# A nanobody against a YcfA-like protein from Sulfobacillus

A tyrosine on a β-strand is the most distinctive residue of the site examined here, offering a partner both an aromatic face and a hydroxyl group. It belongs to the target, a YcfA-like protein from Sulfobacillus, of which the sequence below may represent a single domain. All structures and binding outcomes in this account were computed, and none was measured.

Target sequence: MTAREVLRKLKKLGFVIDHVSGSHYILIGPQHQRTVVPFHGSRDLRQGTLLAIIKQAQVSEEVFRQL

Starting nanobody (VHH): QVQLVESGGGSVQAGGSLRLSCAASGNIDDLDVVGWFRQAPGKEREGVAALIVIFEYTYYADSVKGRFTVSLDNAKNTVYLQMNSLKPEDTALYYCAALDELVGDDLLDPSQYDYWGQGTQVTVSA

Co-folded model of the target and the binder:
Amino acid sequence: MTAREVLRKLKKLGFVIDHVSGSHYILIGPQHQRTVVPFHGSRDLRQGTLLAIIKQAQVSEEVFRQL
Amino acid sequence: QVQLVESGGGSVQAGGSLRLSCAASGNIDDLDVVGWFRQAPGKEREGVAALIVIFEYTYYADSVKGRFTVSLDNAKNTVYLQMNSLKPEDTALYYCAALDELVGDDLLDPSQYDYWGQGTQVTVSA
Repeated sequence: MTAREVLRKLKKLGFVIDHVSGSHYILIGPQHQRTVVPFHGSRDLRQGTLLAIIKQAQVSEEVFRQL
Repeated sequence: QVQLVESGGGSVQAGGSLRLSCAASGNIDDLDVVGWFRQAPGKEREGVAALIVIFEYTYYADSVKGRFTVSLDNAKNTVYLQMNSLKPEDTALYYCAALDELVGDDLLDPSQYDYWGQGTQVTVSA
């Protein structure tokens, strides 16, 4: 799953950009949950990074992948 | 592989407005950032505004804040720069540029951008 795909899913969950720092998107969700996504464009995120993003978004991996 | 074509440049008196267009040949959703840059005679190319495509998040140089607005028409694969309250110091060749991966924090750093248009001239007379 690419960073771009992850950002689109986070947008569907109601996340917005707080700021950009250190080649990363800093995102805030509607329940004040914070997650950080690297600028990798069309490249796949490492699995550990992907799972951390999903956990921080406070959503199940199953639900997130189906968005 | 994306090609960018600017249009909408011209001459206008100070206080006037122009809208520039940046048409992309590929799918604009495959880009992370689209930026607007300008170069006045004898000066280095400088960043004017940037758009993070997915969120339509905009960032502006201090010199243009409140006067310039970036927008996206995804259906037309086009980014616009609305320039209001133009001043003679806005006279420059304006470029759109794109990148698909940002390395640093500075969305207005021209060295970050991989794809460039040919430019459109904006001239603001006193």

Residues are numbered sequentially along each chain, without an antibody numbering scheme. On the target, the tyrosine, Tyr25, lay among the strand residues Val16 to Ser21 and Leu27. A helix contributed Ala3, Arg4, Leu7, Arg8 and Lys11, and loops supplied Gly22 and Phe39.

In the starting model, the nanobody's CDR1 faced the helix, where Asp29 made a backbone hydrogen bond to Arg8 and Asp32 a salt bridge with Arg4. In CDR2, Ile52, Ile54, Phe55 and Tyr57 covered the helix and strands. In CDR3, Leu102 rested on the target's Phe39, and Asp105 hydrogen-bonded to the backbone of its Gly22 and Ser23.

Each variant was made from, and compared with, the baseline, meaning the best design up to that point. All substitutions were in the nanobody.

## Asp29→Tyr/Phe55→Gly

With Asp29→Tyr/Phe55→Gly, computed binding went down sharply, and no reliable complex emerged. Phe55 had lain against the target's Leu7, Lys11, Val16, Ile17 and Leu27. Glycine has no side chain to cover that largely nonpolar patch, a plausible cause, although the effect of Tyr29 could not be separated. The starting design remained the baseline.

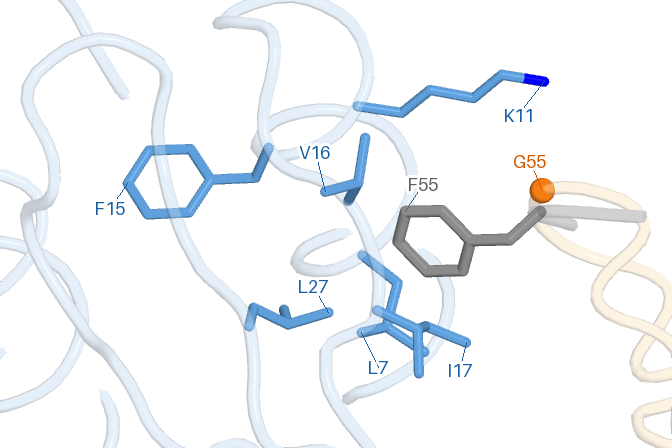
Phe55→Gly laid onto the earlier pose near target Leu7, Lys11, Ile17 and Leu27, with the old residue in gray, the new in orange and the target's in blue. Dashes in these pictures mark polar contacts in a single prediction; the text goes by what most predictions agree on, which may be fewer bonds.

## Asp29→Glu/Asp30→Asn

The Asp29→Glu/Asp30→Asn variant was predicted to bind better. Glu29 kept the backbone hydrogen bond to the target's Arg8, and Asn30, like the aspartate before it, only grazed Arg4. These unchanged contacts did not explain the gain. Both substitutions were carried forward.

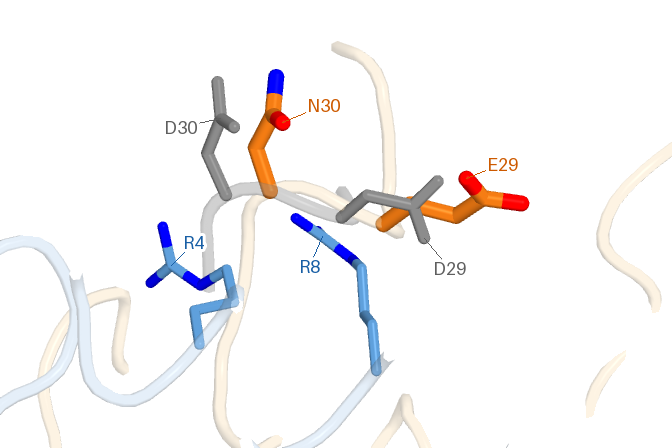
Asp29→Glu/Asp30→Asn beside target Arg4 and Arg8.

## Tyr57→Leu

Tyr57→Leu was expected to hurt binding severely and was set aside. The CDR2 tyrosine had rested on the target's Ile17, whereas leucine yielded no trustworthy pose. Hydrophobicity alone was apparently insufficient here, and a flat ring may fit the strand surface better than a branched chain.

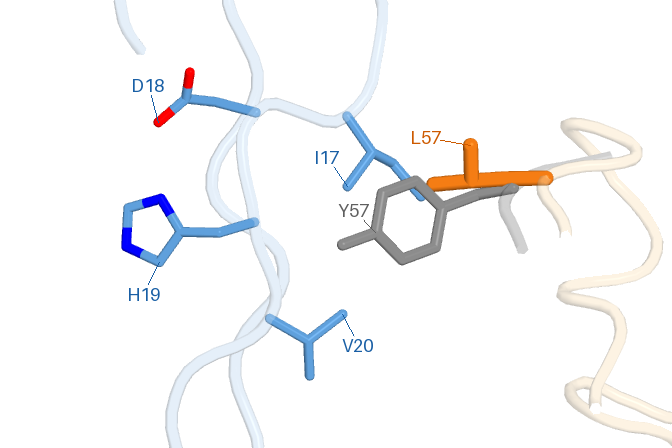
Tyr57→Leu near target Ile17, Asp18, His19 and Val20.

## Tyr57→Phe/Leu99→Val

Predicted binding was improved by Tyr57→Phe/Leu99→Val, and this variant became the baseline. Phe57 preserved the ring and its contact with the target's Ile17. Neither leucine nor valine at CDR3 position 99 touched the target consistently, but Asp105 gained contact with the target's Val20. Val99 may have shifted the loop indirectly, though neither substitution could be credited alone.

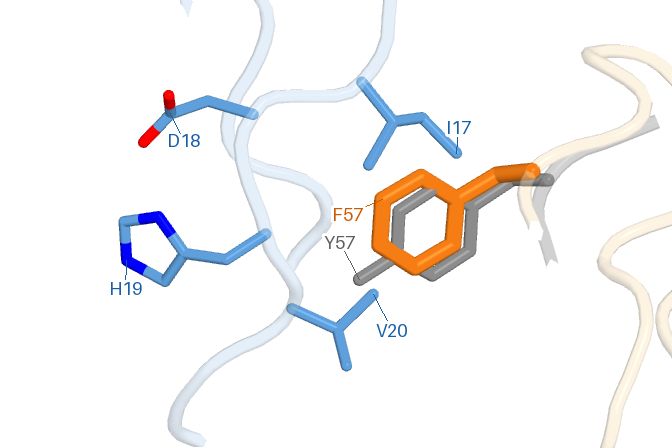
Tyr57→Phe alongside the target strand from Ile17 to Val20.

## Leu102→Val/Asp105→Asn

Leu102→Val/Asp105→Asn greatly reduced predicted binding and was not kept. In the baseline, Leu102 reached both Tyr25 and Phe39 of the target, but the shorter valine reached only Phe39. Asn105 lay against the target's Gly22 and Ser23, without the aspartate's hydrogen bond to Gly22 or its packing on Val20 and Ser21. The nanobody's Ile54, Val103 and Leu107 also lost contacts. Shorter reach, loss of a charged hydrogen-bond acceptor, or both may have loosened CDR3.

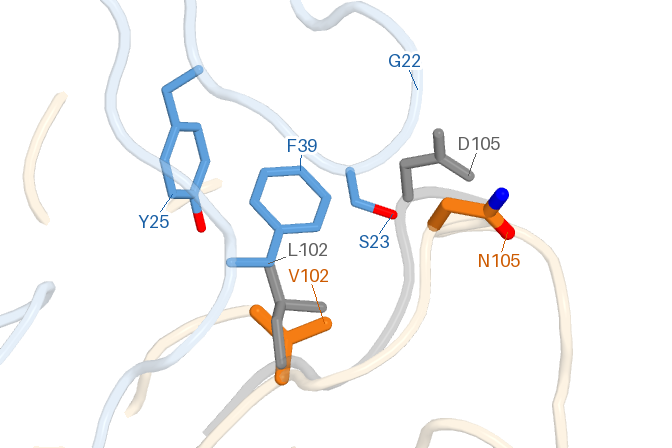
Leu102→Val/Asp105→Asn, with the old binder laid onto the new pose, near target Gly22, Ser23, Tyr25 and Phe39.

## Asp32→Trp

Computed binding went up markedly with Asp32→Trp. The salt bridge from CDR1 to the target's Arg4 gave way to packing against Arg4, Leu7 and Tyr25, plus a hydrogen bond to Tyr25. Leu102 gained contacts with the target's Ala3, Arg4 and Leu7, while Ile54 lost its hold on Leu7 and Lys11, and Glu101 on His40.

An indole ring combines a broad nonpolar face with an NH donor, which suits a site made of leucine, tyrosine and the long arginine side chain. Burying that surface was probably worth more than an ion pair competing with water. Trp32 entered the baseline.

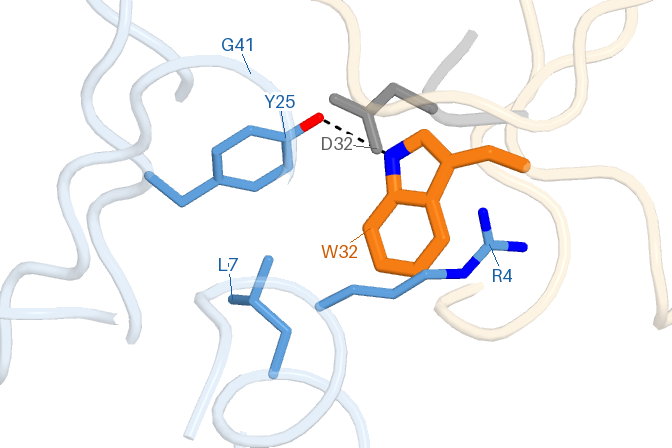
Asp32→Trp among target Arg4, Leu7, Tyr25 and Gly41.

## Trp32→Val/Asp105→Trp

The Trp32→Val/Asp105→Trp variant was predicted to bind far worse, gave no dependable pose and was discarded. Valine could supply neither the indole's reach nor its hydrogen bond to the target's Tyr25. Asp105 had fitted against the target's Val20, Ser21 and Gly22, bonding to Gly22 through both backbone and side chain, and tryptophan may have been too bulky there.

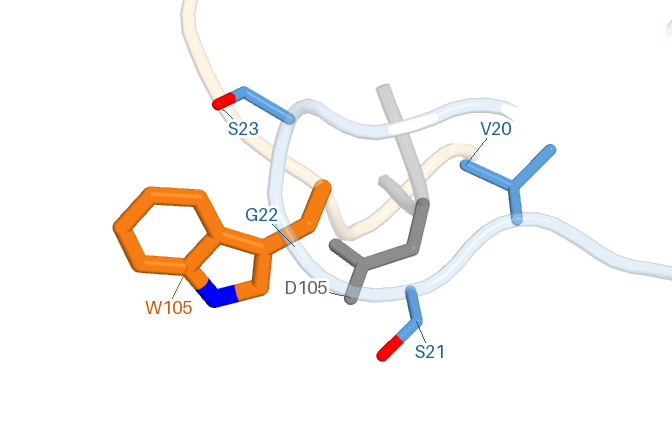
Asp105→Trp beside target Val20, Ser21, Gly22 and Ser23.

## Phe55→Trp/Asp105→Tyr

Phe55→Trp/Asp105→Tyr was expected to hurt considerably, so the baseline stood. No convincing complex was found. Phe55 had been nested among the target's Leu7, Lys11, Ile17 and Leu27, where a larger ring might not fit. Tyr105 also removed the carboxylate that had bonded to the target's Gly22, and either change could have been responsible.

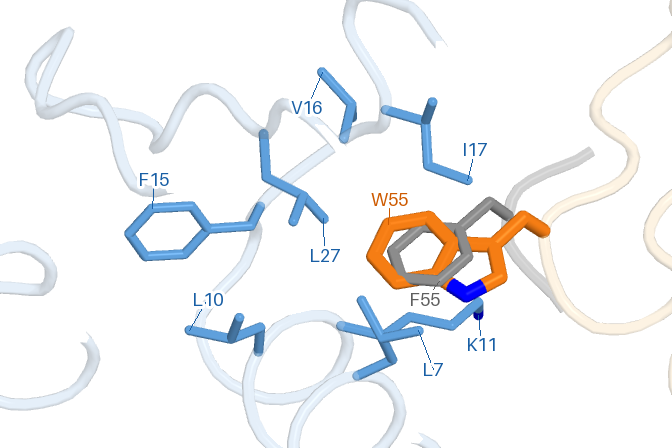
Phe55→Trp near target Leu7, Leu10, Lys11, Ile17 and Leu27.

## Phe55→Glu/Asp105→Leu

For Phe55→Glu/Asp105→Leu, predicted binding was much reduced, and the variant, whose placement was uncertain, was dropped. Glutamate introduced a charge where the ring had covered the target's Leu7, Ile17 and Leu27, while leucine offered no side-chain hydrogen bond to its Gly22. Both looked like polarity mismatches, even with the target's Lys11 near position 55.

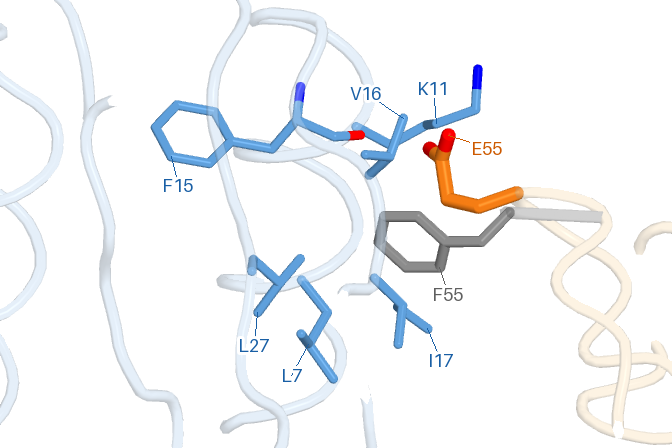
Phe55→Glu laid onto the earlier pose, near target Leu7, Lys11, Ile17 and Leu27.

## Phe55→Met/Glu101→Gln

Computed binding fell steeply with Phe55→Met/Glu101→Gln, and neither substitution was retained. Met55 still met the target's Leu7, Lys11 and Ile17 but missed Leu27. Gln101 rested on the target's Gly41, whereas the glutamate had only brushed Arg4. Trp32 gained the target's Phe39 and Glu56 formed a salt bridge with its Lys11, but Asn30 lost a backbone hydrogen bond to Arg4, and Leu102 left Ala3 and Arg4. A flexible chain may have filled the patch less well than a ring, though the lost charge at 101 could also have mattered.

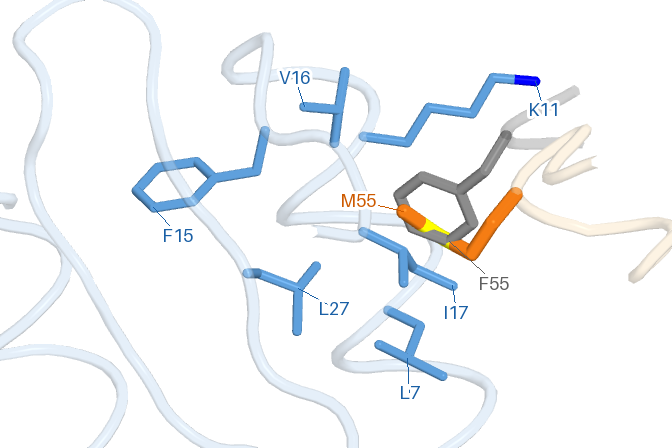
Phe55→Met among target Leu7, Lys11, Val16, Ile17 and Leu27.

## Phe57→Met/Leu102→Asp

The combination Phe57→Met/Leu102→Asp was predicted to bind much worse and was rejected, with no credible pose to inspect. In the baseline, Phe57 lay on the target's Ile17 and His19, and Leu102 on its Ala3, Arg4, Leu7 and Phe39. The variant removed a ring from the first surface and brought a charge to the mostly nonpolar second, and both changes may have been costly.

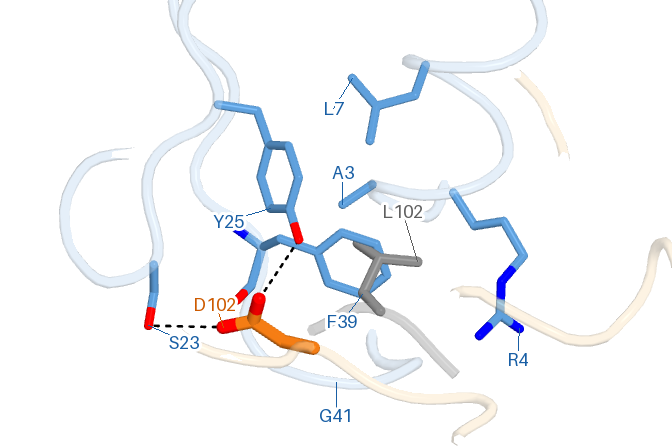
Leu102→Asp near target Ala3, Arg4, Leu7, Tyr25 and Phe39.

## Val103→Glu

Val103→Glu sent computed binding far down, leaving the baseline in place. Val103 had made a backbone hydrogen bond to the target's Tyr25, but Glu103 made no lasting contact, and neighboring Leu102 came away from the target's Ala3, Arg4 and Leu7. Glutamate has the same backbone groups, so the effect was probably conformational, with β-branched valine helping to hold CDR3 in shape.

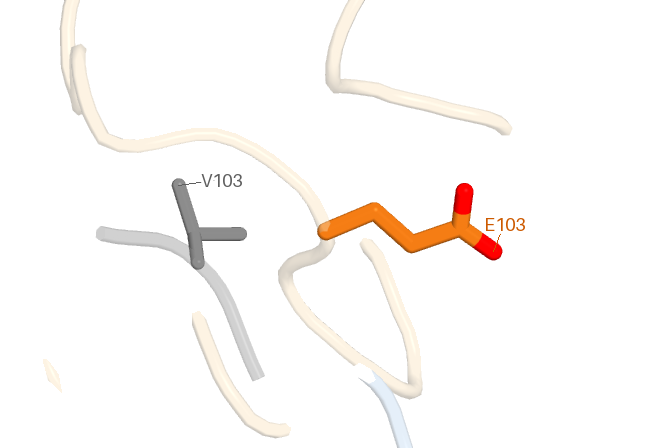
Val103→Glu, with the old binder laid onto the new pose and no target residue close enough to be drawn.

## Trp32→Asn/Leu102→Phe

Predicted binding was strongly reduced in the Trp32→Asn/Leu102→Phe variant, which was not pursued. Asn32 kept a hydrogen bond to the target's Tyr25 and touched Phe39, but lacked the indole's packing on Arg4, Leu7 and Tyr25. Phe102 left the leucine's site for the target's Ser23. Ile54 gained the target's Arg4 and Leu7, while Val103 and Asp105 lost backbone hydrogen bonds. The bond from position 32 was evidently not enough to preserve the interface, at least with a larger residue at 102.

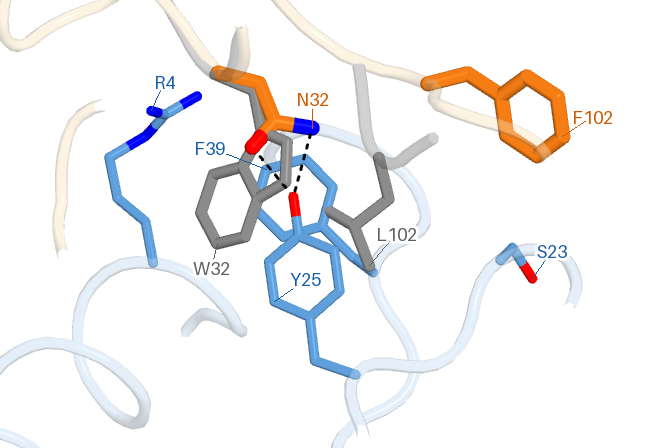
Trp32→Asn/Leu102→Phe, with the old binder laid onto the new pose, near target Arg4, Ser23, Tyr25 and Phe39.

## Phe57→Tyr

Phe57→Tyr left predicted binding essentially unchanged, and the baseline kept phenylalanine. Both rings lay on the target's Ile17 and His19, so the hydroxyl seemed to matter little. This hinted that Val99 had contributed to the earlier gain from Tyr57→Phe/Leu99→Val, although that comparison predated Trp32.

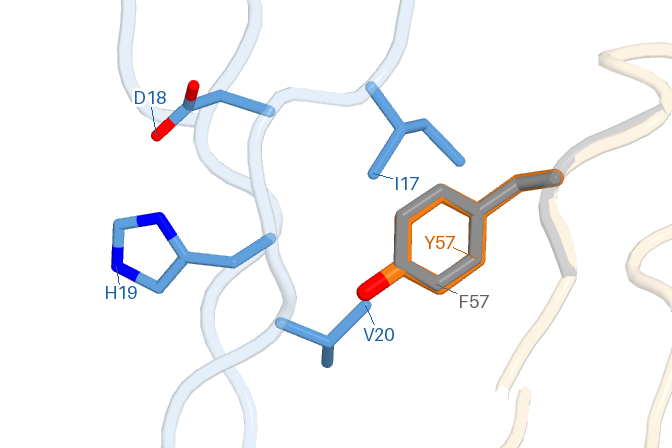
Phe57→Tyr beside target Ile17, Asp18, His19 and Val20.

## Phe57→Lys

The Phe57→Lys variant was predicted to bind worse and was not adopted. Lysine retained contact with the target's Ile17 but lost His19, and the nanobody's Ile52 no longer met the target's Tyr25. Its methylene chain may have partly replaced the ring, although these contacts did not explain why lysine cost less than leucine had on an earlier baseline.

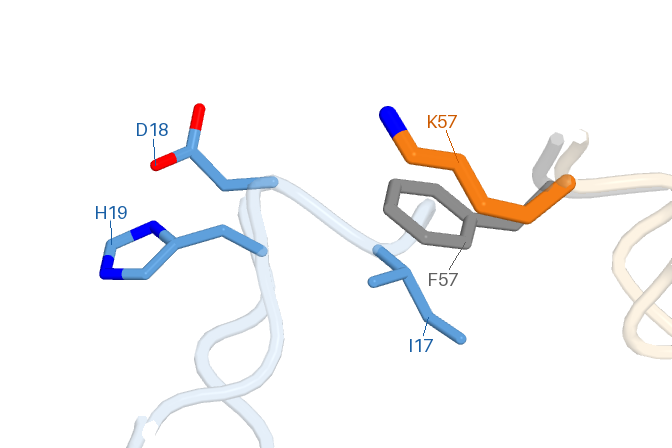
Phe57→Lys near target Ile17, Asp18 and His19.

## Phe55→Gly/Phe57→Glu

Phe55→Gly/Phe57→Glu was expected to hurt binding heavily, and the baseline was retained. No reliable pose remained. With both CDR2 rings gone, the patch around the target's Leu7, Ile17 and Leu27 presumably lost much of its cover. Glu57 might also have been repelled by the target's nearby Asp18.

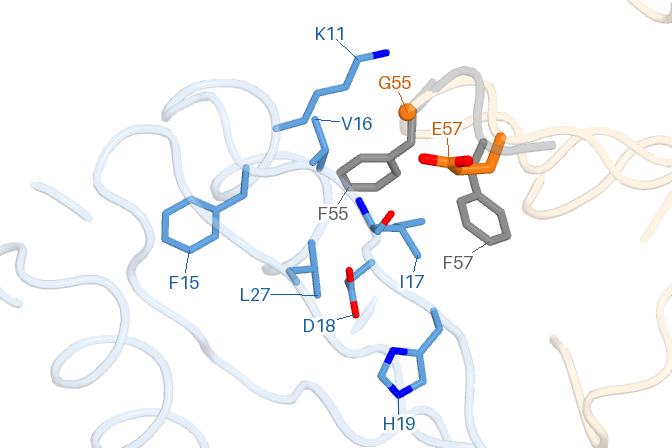
Phe55→Gly/Phe57→Glu near target Lys11, Ile17, Asp18, His19 and Leu27.

## Ile52→Tyr/Gly104→Arg

With Ile52→Tyr/Gly104→Arg, computed binding dropped a long way, and the variant was abandoned without a well-defined complex. Ile52 had fitted against the target's Ile17 and Tyr25, and Gly104 had skimmed its Val20, Gly22 and Phe39. Both replacements added bulk, so crowding was plausible. CDR3 may also have needed glycine's backbone freedom.

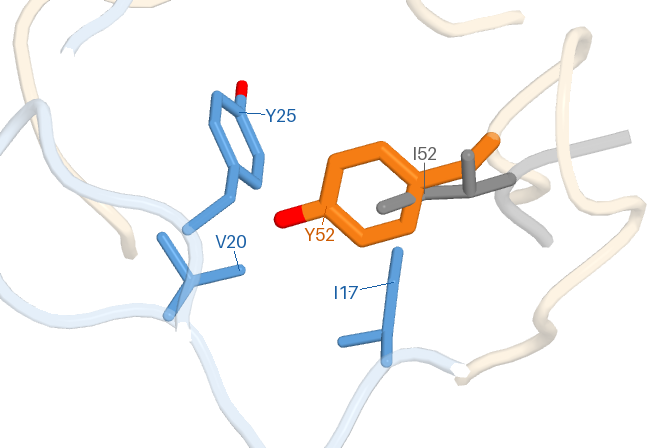
Ile52→Tyr beside target Ile17, Val20 and Tyr25.

## Trp32→Asp/Val103→Pro

The Trp32→Asp/Val103→Pro variant was predicted to bind far worse and was not carried forward. Asp32 restored the salt bridge with the target's Arg4 but gave up Leu7 and Tyr25. Pro103, which has no backbone NH, only grazed the target's Tyr25 and Phe39, and the valine's hydrogen bond disappeared. Ile54 regained the target's Leu7 and Lys11, Leu102 traded Ala3 and Arg4 for Tyr25, and Asp105 lost Val20. The reversal at 32 largely undid the rearrangement seen with tryptophan, and proline may have added to the loss.

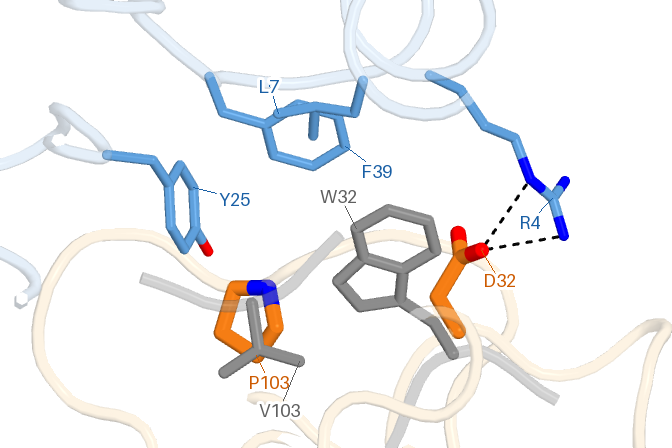
Trp32→Asp/Val103→Pro near target Arg4, Leu7, Tyr25 and Phe39.

## The resulting design

The best design overall carried Asp29→Glu/Asp30→Asn/Asp32→Trp/Tyr57→Phe/Leu99→Val. It had a confidently modelled interface and was predicted to bind far better than the starting nanobody.

Final sequence: QVQLVESGGGSVQAGGSLRLSCAASGNIENLWVVGWFRQAPGKEREGVAALIVIFEFTYYADSVKGRFTVSLDNAKNTVYLQMNSLKPEDTALYYCAAVDELVGDDLLDPSQYDYWGQGTQVTVSA

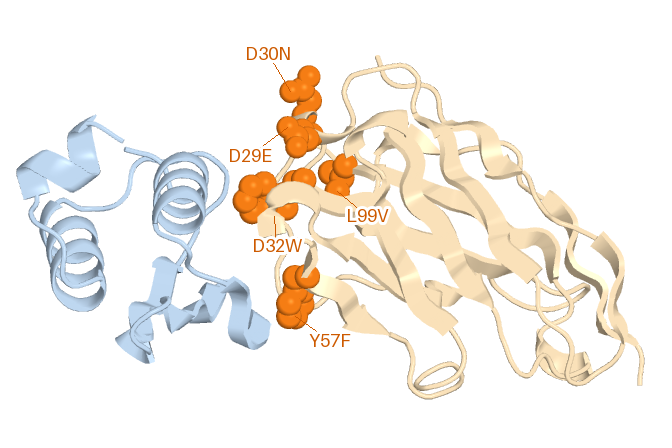
The whole final complex, with the target in pale blue, the nanobody in pale orange and the side chains that differ from the start as orange spheres.

## What this target wants from a binder

The predictions favored close nonpolar packing across the target's helix and strands, supported by a few hydrogen bonds. The clearest gain came from tryptophan at nanobody position 32, covering the target's Arg4, Leu7 and Tyr25 and bonding to the tyrosine. Single substitutions also supported an aromatic ring at 57, either phenylalanine or tyrosine, over the target's Ile17 and His19, and valine rather than glutamate at 103, where the backbone bonded to Tyr25.

Other preferences were less certain, because they rested on paired substitutions. The models favored Phe55 against the target's Leu7, Lys11, Ile17 and Leu27, Ile52 against its Ile17 and Tyr25, and Leu102 among its Ala3, Arg4, Leu7 and Phe39. They also favored keeping Gly104, and Asp105 as a compact acceptor for the backbone of the target's Gly22. The backbones of Asn30 and Asp100 added hydrogen bonds to the target's Arg4.

The predictions argued against removing the rings at 32, 55 and 57, resizing Leu102, adding bulk at 52, 104 or 105, and placing charges on the nonpolar patches. Even beside the target's arginine, a well-fitted aromatic side chain was favored over a salt bridge.